User: The target is the probable Fe(2+)-trafficking protein from Anaeromyxobacter sp.: MARMVMCKKLGKELPGLTFKPFPNELGQRIYDSVSQDAWKLWLEHFKMIMNEYRLSPADPRSQEILYQQAEQFFFSEGAQLPPDYRPPRSKG

The starting antibody Fv, numbered sequentially along each chain, is: VH: QVQLVQSGAEVKKPGASVKVSCKASGYTFTDYNLHWVRQAPGQGLEWMGYIDPGDGSTKYNEKFKGKATMTSDTSASTAYMELSSLRSDDTAVYYCAREGYYGGQLKMYWGQGTTVTVSS VL: DIVMTQSPSTLSASVGDRVTITCKASQSVMFFAAWYQQKPGKAPKLLISDGSALKSGVPSRFSGSGSGTEFTLTISSLQPDDFATYFCQQYYLYPWTFGQGTKLEIK

This is the structural model for those sequences.
């Protein structure tokens, strides 16, 4: 049985993650309030960021950017998407 | 064409040291981290660390601190790894590998490996 | 350190079989996982990065899937050239860690 969360990003009750994504306070916030579907949107968003910055993910600078971008993506003002949002296709 | 050519096989006695080289070509040597990975006989892969040839900085796996020393010579486009106080369990193939990203996706280029055998 | 646990350790299969190898991470690595093929006496060859990105020159019968803590490598129709050892790797955090390997043998 899936644990349900009120997804901050999608604005409705959806299955949450089965693991804490970061070992810190931000990770706990995401575990408590971000759905699996919203997490998939985040992963696609971060892939686009990686393209632009050409960062090694294990670099401490990359880890810092990762946390900043994740917090912005899920919790900044205006971050919530419509409940039925679907991302645009990669070729428009 | 990215190419990493490593120095030849080494046979050493316990207590000796060895210095393995990795000569790079086909790219700007100072732009990419160069990693060292070992593989003991019949075993998996262990990451040992990397050197950034651009500024000489290094990061070591804690397991290999004090055992391995990584350096580079930018004028020769060559990285080195020295292993000290060799023991029989240091017997392994040692690879250098260049970490790069194209379109945000990992691309790894590997040297052919250098076999180091430590025996009495 | 992030532990990458592969299963199975050894897999016997015939030409034409569909095979699946799994890798579990002890914590999320997002999509930063790779799969390598290694033949005796040779360096590892990168097959898949980012969990699912097939590398140039790798046959399309190889595919990868997964994110977070669970990743799979699938060979849809096994060929003679595919008998080798396969490793997963995470490159999300240092130290980089590899799975223990899966030896794919001819039945």
């Amino acid at each position: 049985m899936a644990r349900m969360v009120m997804c901050k990003k999608l604005g409705k009750e959806l299955p949450g993650l089965t693991f804490k994504p970061f070992p810190n306070e931000l990770g706990q916030r995401i575990y408590d309030s971000v759905s699996q579907d919203a997490w998939k949107l985040w992963l696609e968003h971060f892939k686009m960021i990686m393209n632009e910055y050409r960062l090694s993910p294990a670099d401490p600078r990359s880890q810092e950017i990762l946390y900043q971008q994740a917090e912005q993506f899920f919790f900044s003002e205006g971050a919530q998407l419509p409940p039925d949002y679907r991302p645009p296709r990669s070729k428009g | 064409q990215v190419q990493l050519v490593q120095s030849g096989a080494e046979v050493k006695k316990p207590g000796a040291s060895v210095k393995v080289s990795c000569k790079a070509s086909g790219y700007t040597f100072t732009d990419y981290n160069l990693h060292w990975v070992r593989q003991a006989p019949g075993q998996g892969l262990e990451w040992m660390g990397y050197i950034d040839p651009g500024d000489g900085s290094t990061k070591y796996n804690e397991k290999f601190k004090g055992k391995a020393t990584m350096t580079s010579d930018t004028s020769a486009s060559t990285a080195y790894m020295e292993l000290s106080s060799l023991r029989s369990d240091d017997t392994a193939v040692y690879y250098c590998a260049r970490e790069g990203y194209y379109g945000g996706q990992l691309k790894m280029y590997w040297g052919q490996g250098t076999t180091v055998t430590v025996s009495s | 350190d992030i532990v990458m646990t592969q299963s199975p350790s050894t897999l016997s299969a015939s030409v034409g079989d569909r095979v699946t190898i799994t890798c579990k991470a002890s914590q999320s690595v997002m999509f930063f996982a790779a799969w390598y093929q290694q033949k005796p006496g040779k360096a590892p060859k990168l097959l898949i990065s980012d969990g699912s990105a097939l590398k140039s020159g790798v046959p399309s019968r190889f595919s990868g899937s997964g994110s977070g803590t669970e990743f799979t490598l699938t060979i849809s129709s096994l060929q003679p050239d595919d008998f080798a050892t396969y490793f997963c790797q995470q490159y999300y955090l240092y130290p980089w860690t590899f799975g223990q390997g899966t030896k794919l043998e001819i039945k």

Reply: Every structure and binding outcome here is a computed prediction, with nothing measured in an assay.

User: Does heavy-chain glycine 103 to threonine, with light-chain tyrosine 91 to isoleucine, undermine the starting design?

Reply: No, it is predicted to keep pace. Heavy-chain Thr103 only grazes target Asn51, as glycine does, and light-chain Ile91 preserves the packing on target Pro57, so that contact apparently needs no ring. The starting design remains the current lead.

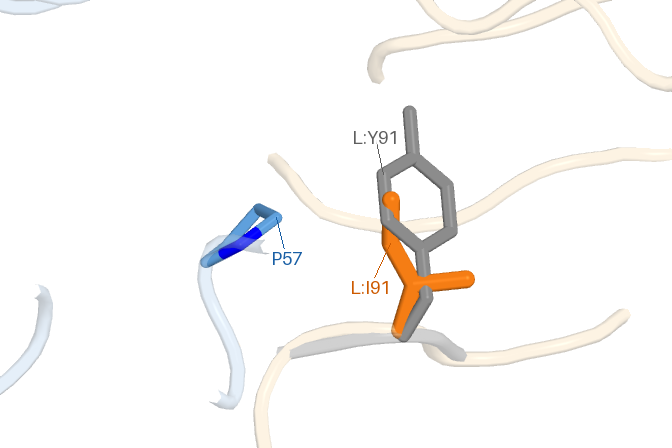
Light-chain tyrosine 91 to isoleucine, with the old side chain gray, the new one orange and target Pro57 blue. The close-ups each come from a single predicted structure, whose polar contacts are dashed; a bond that most other predictions lack is treated as absent in the text.

User: What would you expect heavy-chain tyrosine 101 to phenylalanine to do to binding?

Reply: Probably nothing. The ring still rests against target Ser56 and Pro57, and the residue adds packing and a backbone hydrogen bond to target Arg54. Heavy-chain Glu99 and Gly104 lose their hydrogen bonds to the target, perhaps offsetting that gain. The lead stays.

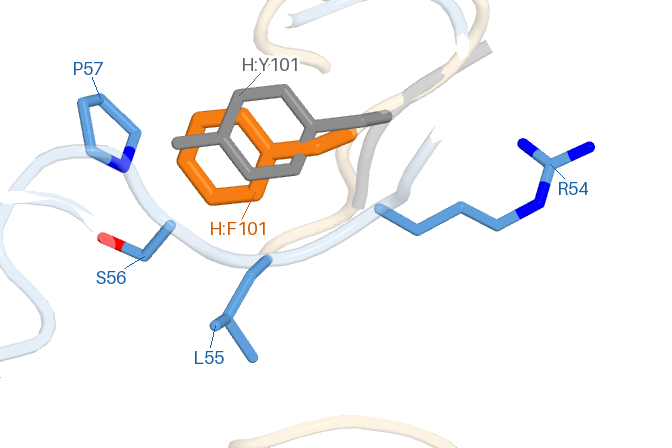
Heavy-chain tyrosine 101 to phenylalanine, beside target Arg54, Ser56 and Pro57.

User: Do light-chain tyrosine 91 to methionine and leucine 93 to tyrosine make a weaker binder?

Reply: Yes, far weaker in the prediction. The original residues touch target Pro57 and Gln63 respectively, but the mutant cannot be placed reliably on the target. Neither mutation can be blamed alone, and both are dropped.

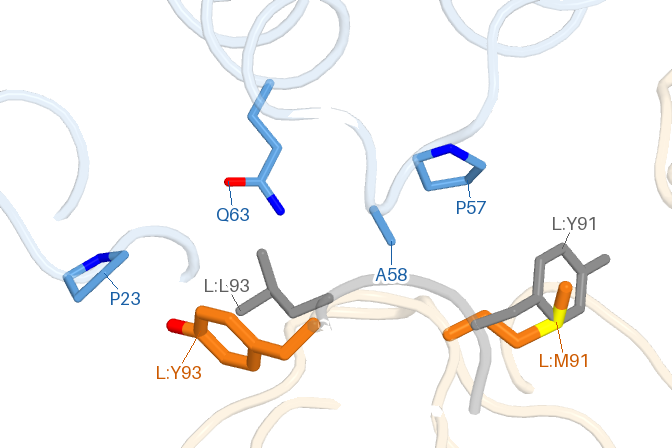
Light-chain tyrosine 91 to methionine and leucine 93 to tyrosine, with target Pro23, Pro57, Ala58 and Gln63.

User: Where does heavy-chain glutamate 99 to glutamine, with light-chain tyrosine 94 to lysine, stand against the current lead?

Reply: Far behind it, as modelled. In the lead, heavy-chain Glu99 hydrogen-bonds to target Ser56 and light-chain Tyr94 covers target Ala58. Removing a negative charge and adding a positive one may disturb the fit to this loop, but the mutant's position is too uncertain to tell.

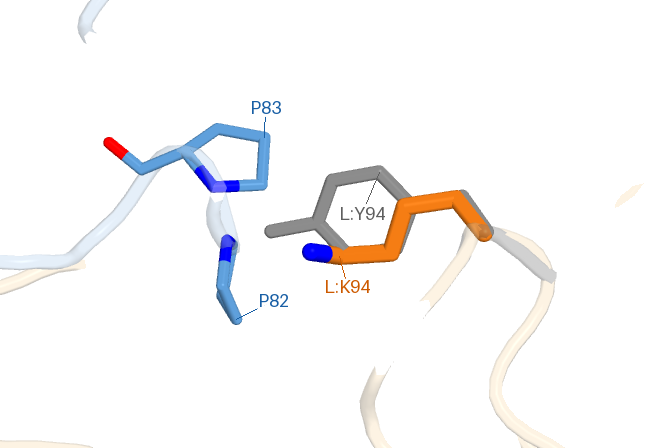
Light-chain tyrosine 94 to lysine, with the old binder laid onto the new pose near target Pro82 and Pro83.

User: Does light-chain tyrosine 92 to phenylalanine undermine what the current lead does well?

Reply: No, it is predicted to build on it slightly, and becomes the current lead. Phe92 keeps the backbone hydrogen bond to target Gln63 and the packing on Gln63 and Leu66, and also reaches target Phe22. Shedding the hydroxyl may suit these greasy neighbours, though heavy-chain Gly104 loses its bond to target Asn51.

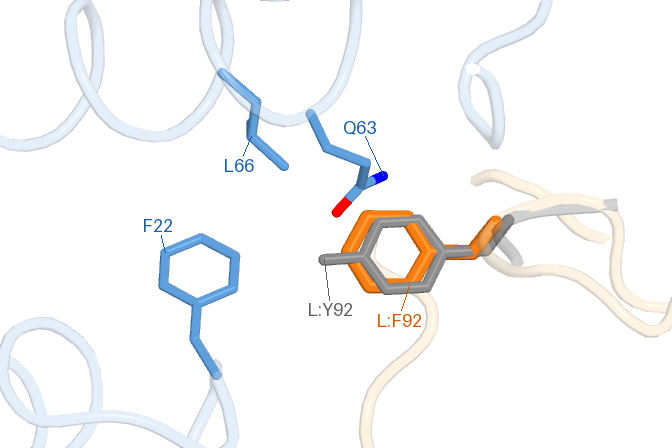
Light-chain tyrosine 92 to phenylalanine, among target Phe22, Gln63 and Leu66.

User: What do you expect from light-chain phenylalanine 31 to tyrosine?

Reply: Stronger predicted binding, making this the current lead. Tyr31 keeps the contacts with target Phe46 and Lys47 and adds Leu43. Phenylalanine also reaches Leu43 in the starting design, however, so that contact hardly explains the gain. A ring with a polar tip may better suit a hydrophobic patch bordered by lysine.

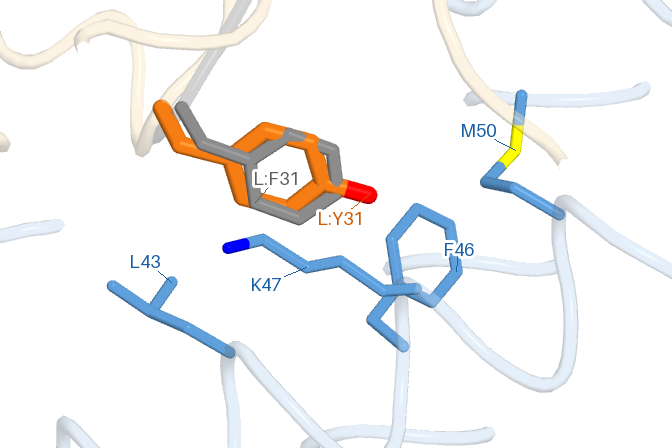
Light-chain phenylalanine 31 to tyrosine, against target Leu43, Phe46, Lys47 and Met50.

User: Does heavy-chain tyrosine 102 to aspartate weaken the binder?

Reply: No, computed binding is about unchanged. Neither residue touches the target steadily. Heavy-chain Asp31 and Tyr32 pick up backbone hydrogen bonds to the target's tail, without evident benefit, and the lead stays.

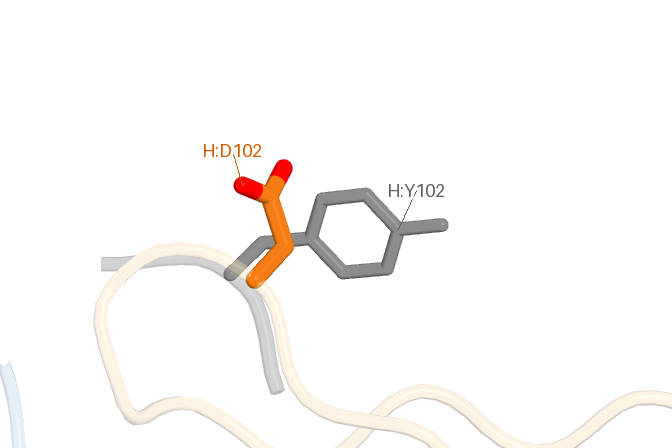
Heavy-chain tyrosine 102 to aspartate, with no target residue close enough to draw.

User: Where does light-chain lysine 55 to glutamine stand?

Reply: Level with the current lead in the prediction, so it is left out. Neither side chain has a lasting target contact, which probably makes the charge dispensable. A new salt bridge between heavy-chain Asp31 and target Arg54 brings no overall gain.

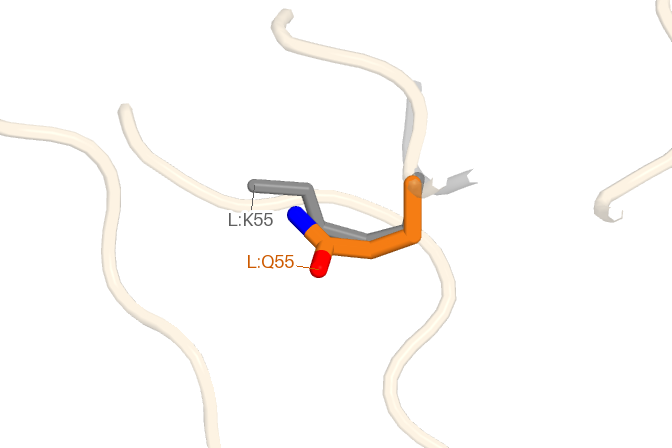
Light-chain lysine 55 to glutamine, with no target residue nearby.

User: Does heavy-chain glycine 104 to tyrosine undermine the current lead?

Reply: No, it is expected to keep pace. Glycine only brushes target Met50 and Asn51, whereas tyrosine lies against target Lys47 and Asn51 and makes a backbone hydrogen bond to the latter. The extra contact is not enough to displace the lead.

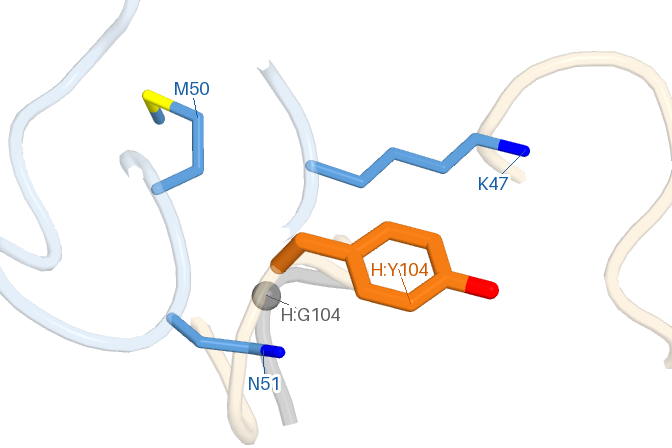
Heavy-chain glycine 104 to tyrosine, beside target Lys47, Met50 and Asn51.

User: What would reverting light-chain phenylalanine 92 to tyrosine do to binding?

Reply: Probably nothing, according to the model. Tyr92 holds the same contacts with target Gln63 and Leu66, while both it and light-chain Met30 lose touch with target Phe22. Phe92 stays in the lead, but its earlier slight advantage does not show here.

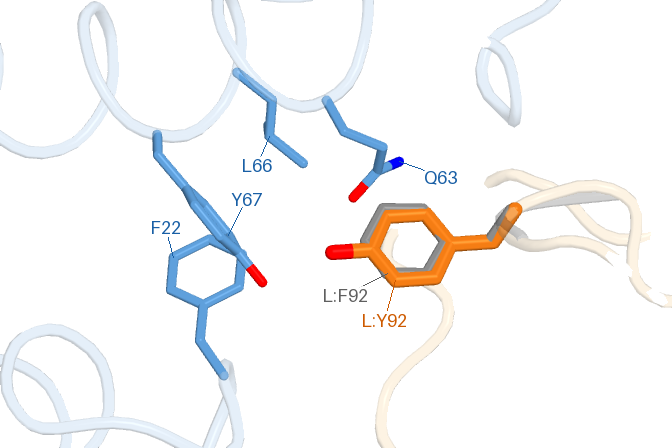
Light-chain phenylalanine 92 to tyrosine, with target Phe22, Gln63, Leu66 and Tyr67.

User: Do light-chain serine 28 to lysine and tyrosine 31 to leucine weaken binding?

Reply: Yes, predicted binding is far weaker, and both are dropped. In the lead, Ser28 sits against target Phe19 and Pro21, and Tyr31 against target Leu43, Phe46 and Lys47. The mutant has no dependable binding arrangement. The long, charged lysine, the missing ring or both could be responsible.

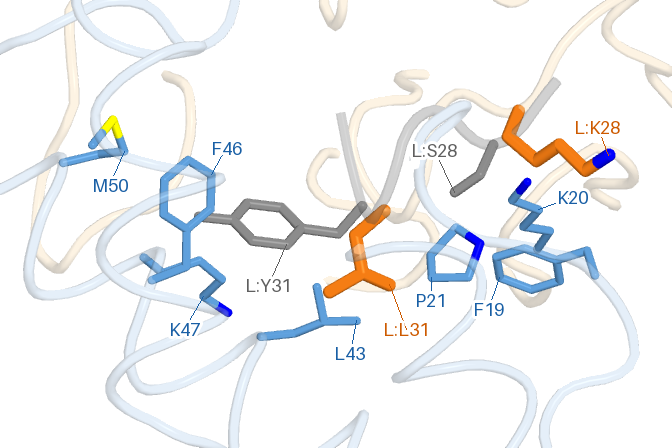
Light-chain serine 28 to lysine and tyrosine 31 to leucine, with target Phe19, Pro21, Leu43, Phe46 and Lys47.

User: How does heavy-chain tyrosine 32 to methionine compare with the current lead?

Reply: It comes out level in the model and is not kept. Tyrosine has no consistent target contact and methionine merely skims target Arg54, suggesting that this position contributes little.

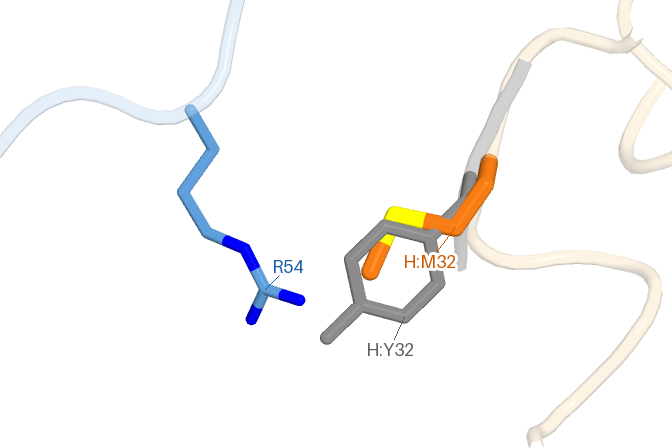
Heavy-chain tyrosine 32 to methionine, near target Arg54.

User: Does light-chain tyrosine 91 to leucine undermine the interface?

Reply: No, predicted binding keeps pace, and the lead stays. Packing on target Pro57 fades to a light touch, and light-chain Tyr94 loses a hydrogen bond to target Ser56. Heavy-chain Tyr101 and light-chain Phe32 now meet target Met50, which may compensate.

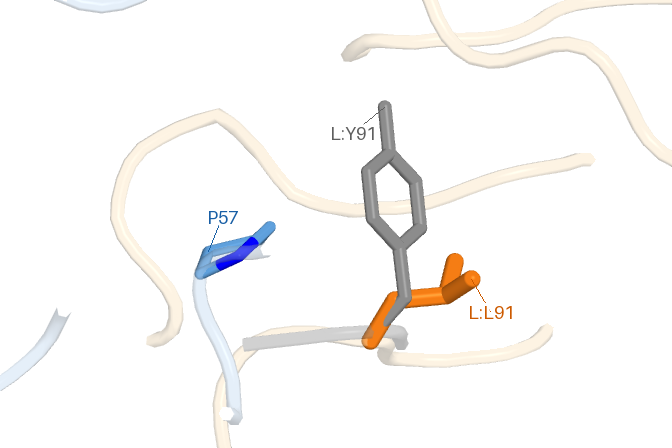
Light-chain tyrosine 91 to leucine, beside target Pro57.

User: What do you expect from heavy-chain glycine 104 to tyrosine together with light-chain phenylalanine 32 to valine?

Reply: The pair is predicted to strengthen binding, and becomes the current lead. Heavy-chain Tyr104 replaces glycine's faint contacts with packing on target Lys47, Met50 and Asn51, plus a backbone hydrogen bond to Asn51. Light-chain Val32 gives up target Phe46 but retains Pro57.

Tyr104 alone brings no gain and lacks the Met50 packing, so the smaller valine may give its ring room to settle. Valine is not tried alone, so it could also help independently.

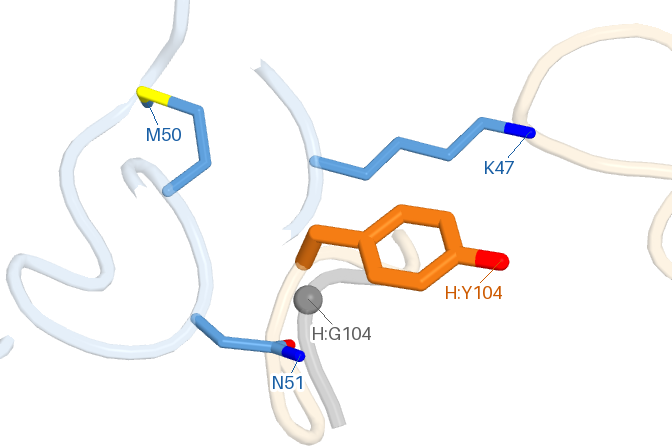
Heavy-chain glycine 104 to tyrosine, with target Lys47, Met50 and Asn51.

User: Does reverting light-chain tyrosine 31 to phenylalanine make a weaker binder?

Reply: Yes, weaker as computed, so Tyr31 stays. Both rings contact target Leu43, Phe46 and Lys47, but heavy-chain Tyr104 loses target Met50. The hydroxyl seems to matter, although this residue's own contacts do not reveal why.

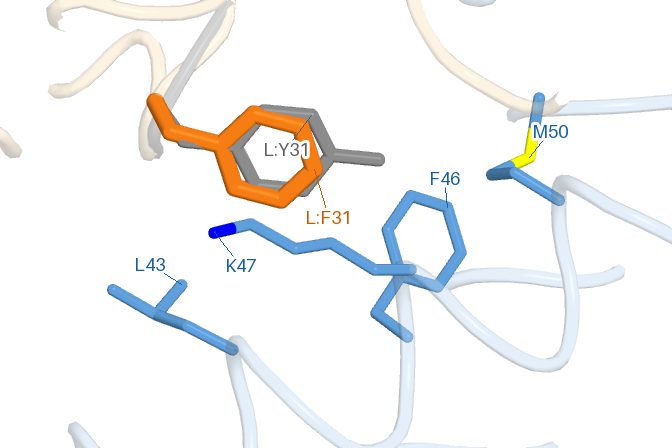
Light-chain tyrosine 31 to phenylalanine, against target Leu43, Phe46, Lys47 and Met50.

User: Where does light-chain tyrosine 31 to glutamine stand?

Reply: Far behind the current lead in predicted binding. Of the ring's three target partners, glutamine keeps only Leu43. Heavy-chain Tyr104 also slips off target Lys47 and Met50, and new contacts from heavy-chain Tyr101 and Tyr102 do not make up for the losses. Polarity without the broad aromatic surface appears insufficient.

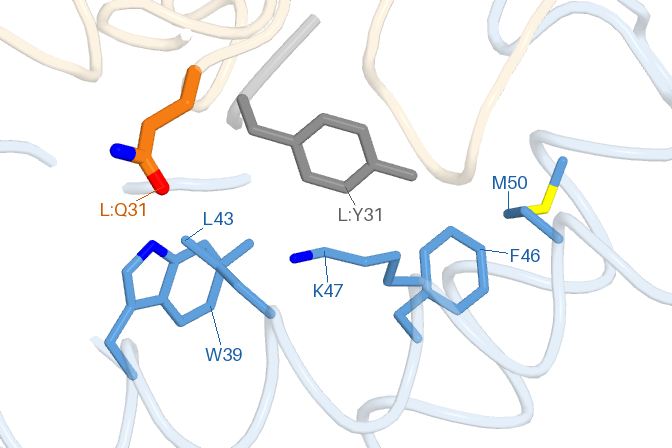
Light-chain tyrosine 31 to glutamine, with target Trp39, Leu43, Phe46 and Lys47.

User: Does heavy-chain tyrosine 101 to threonine undermine the current lead?

Reply: Yes, severely in the prediction, so it is dropped. Threonine still touches target Ser56 and Pro57, but heavy-chain Tyr104 loses its packing on target Lys47 and its bond to Asn51, and light-chain Met30 leaves target Phe22. Hydrogen bonds gained at the target's tail do not rescue it. The ring may help position the wider interface.

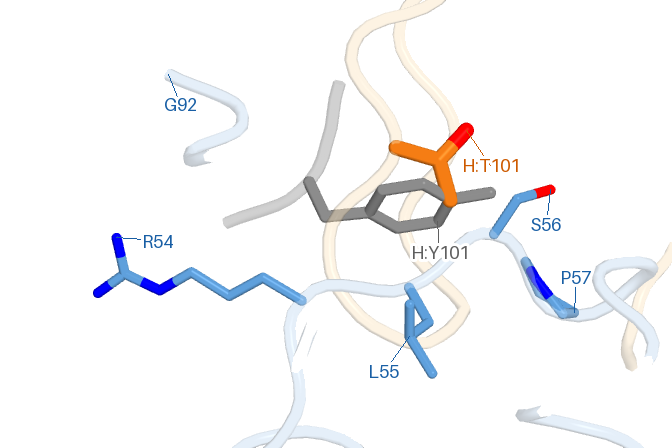
Heavy-chain tyrosine 101 to threonine, with target Arg54, Ser56, Pro57 and Gly92.

User: Which design is best overall?

Reply: The current lead, predicted to bind far better than the start. It combines heavy-chain glycine 104 to tyrosine with light-chain phenylalanine 31 to tyrosine, phenylalanine 32 to valine and tyrosine 92 to phenylalanine.

Its sequence is: VH: QVQLVQSGAEVKKPGASVKVSCKASGYTFTDYNLHWVRQAPGQGLEWMGYIDPGDGSTKYNEKFKGKATMTSDTSASTAYMELSSLRSDDTAVYYCAREGYYGYQLKMYWGQGTTVTVSS VL: DIVMTQSPSTLSASVGDRVTITCKASQSVMYVAAWYQQKPGKAPKLLISDGSALKSGVPSRFSGSGSGTEFTLTISSLQPDDFATYFCQQYFLYPWTFGQGTKLEIK

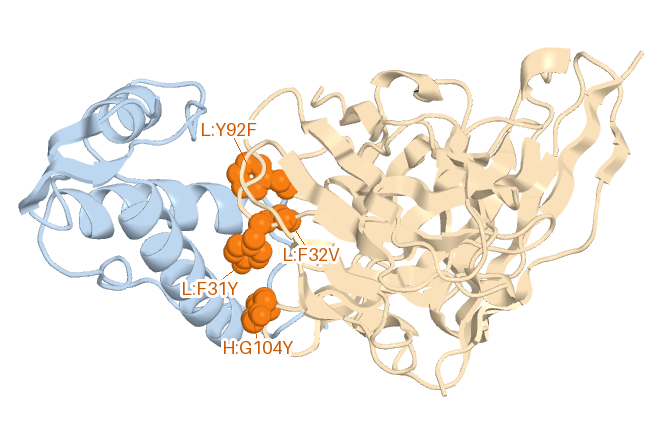
The whole final complex, with the target pale blue, the binder pale orange and side chains that differ from the start as orange spheres.

User: What does this target want from a binder?

Reply: The predictions favor covering its largely hydrophobic helical face. Light-chain Met30, never varied, nestles among target Phe22, Trp39, Leu43, Phe46 and Leu66. Light-chain position 31 does best with tyrosine, against target Leu43, Phe46 and Lys47. Heavy-chain Tyr104, paired with the small light-chain Val32, extends the cover to target Met50 and Asn51.

At the target's Ser56 to Ala58 loop, they favor an aromatic ring at heavy-chain 101, alongside the hydrogen-bonding heavy-chain Glu99 and the ring of light-chain Tyr94. Light-chain 91 tolerates branched hydrophobic residues, and light-chain 92 accepts phenylalanine or tyrosine against target Gln63 and Leu66.

They argue against removing the rings at light-chain 31 or heavy-chain 101. Lysine at light-chain 28 or 94, glutamine at heavy-chain 99, and light-chain Met91 with Tyr93 deserve caution, though each fails only within a pair. Extra contacts with target Arg54 or the target's tail bring no predicted gain by themselves.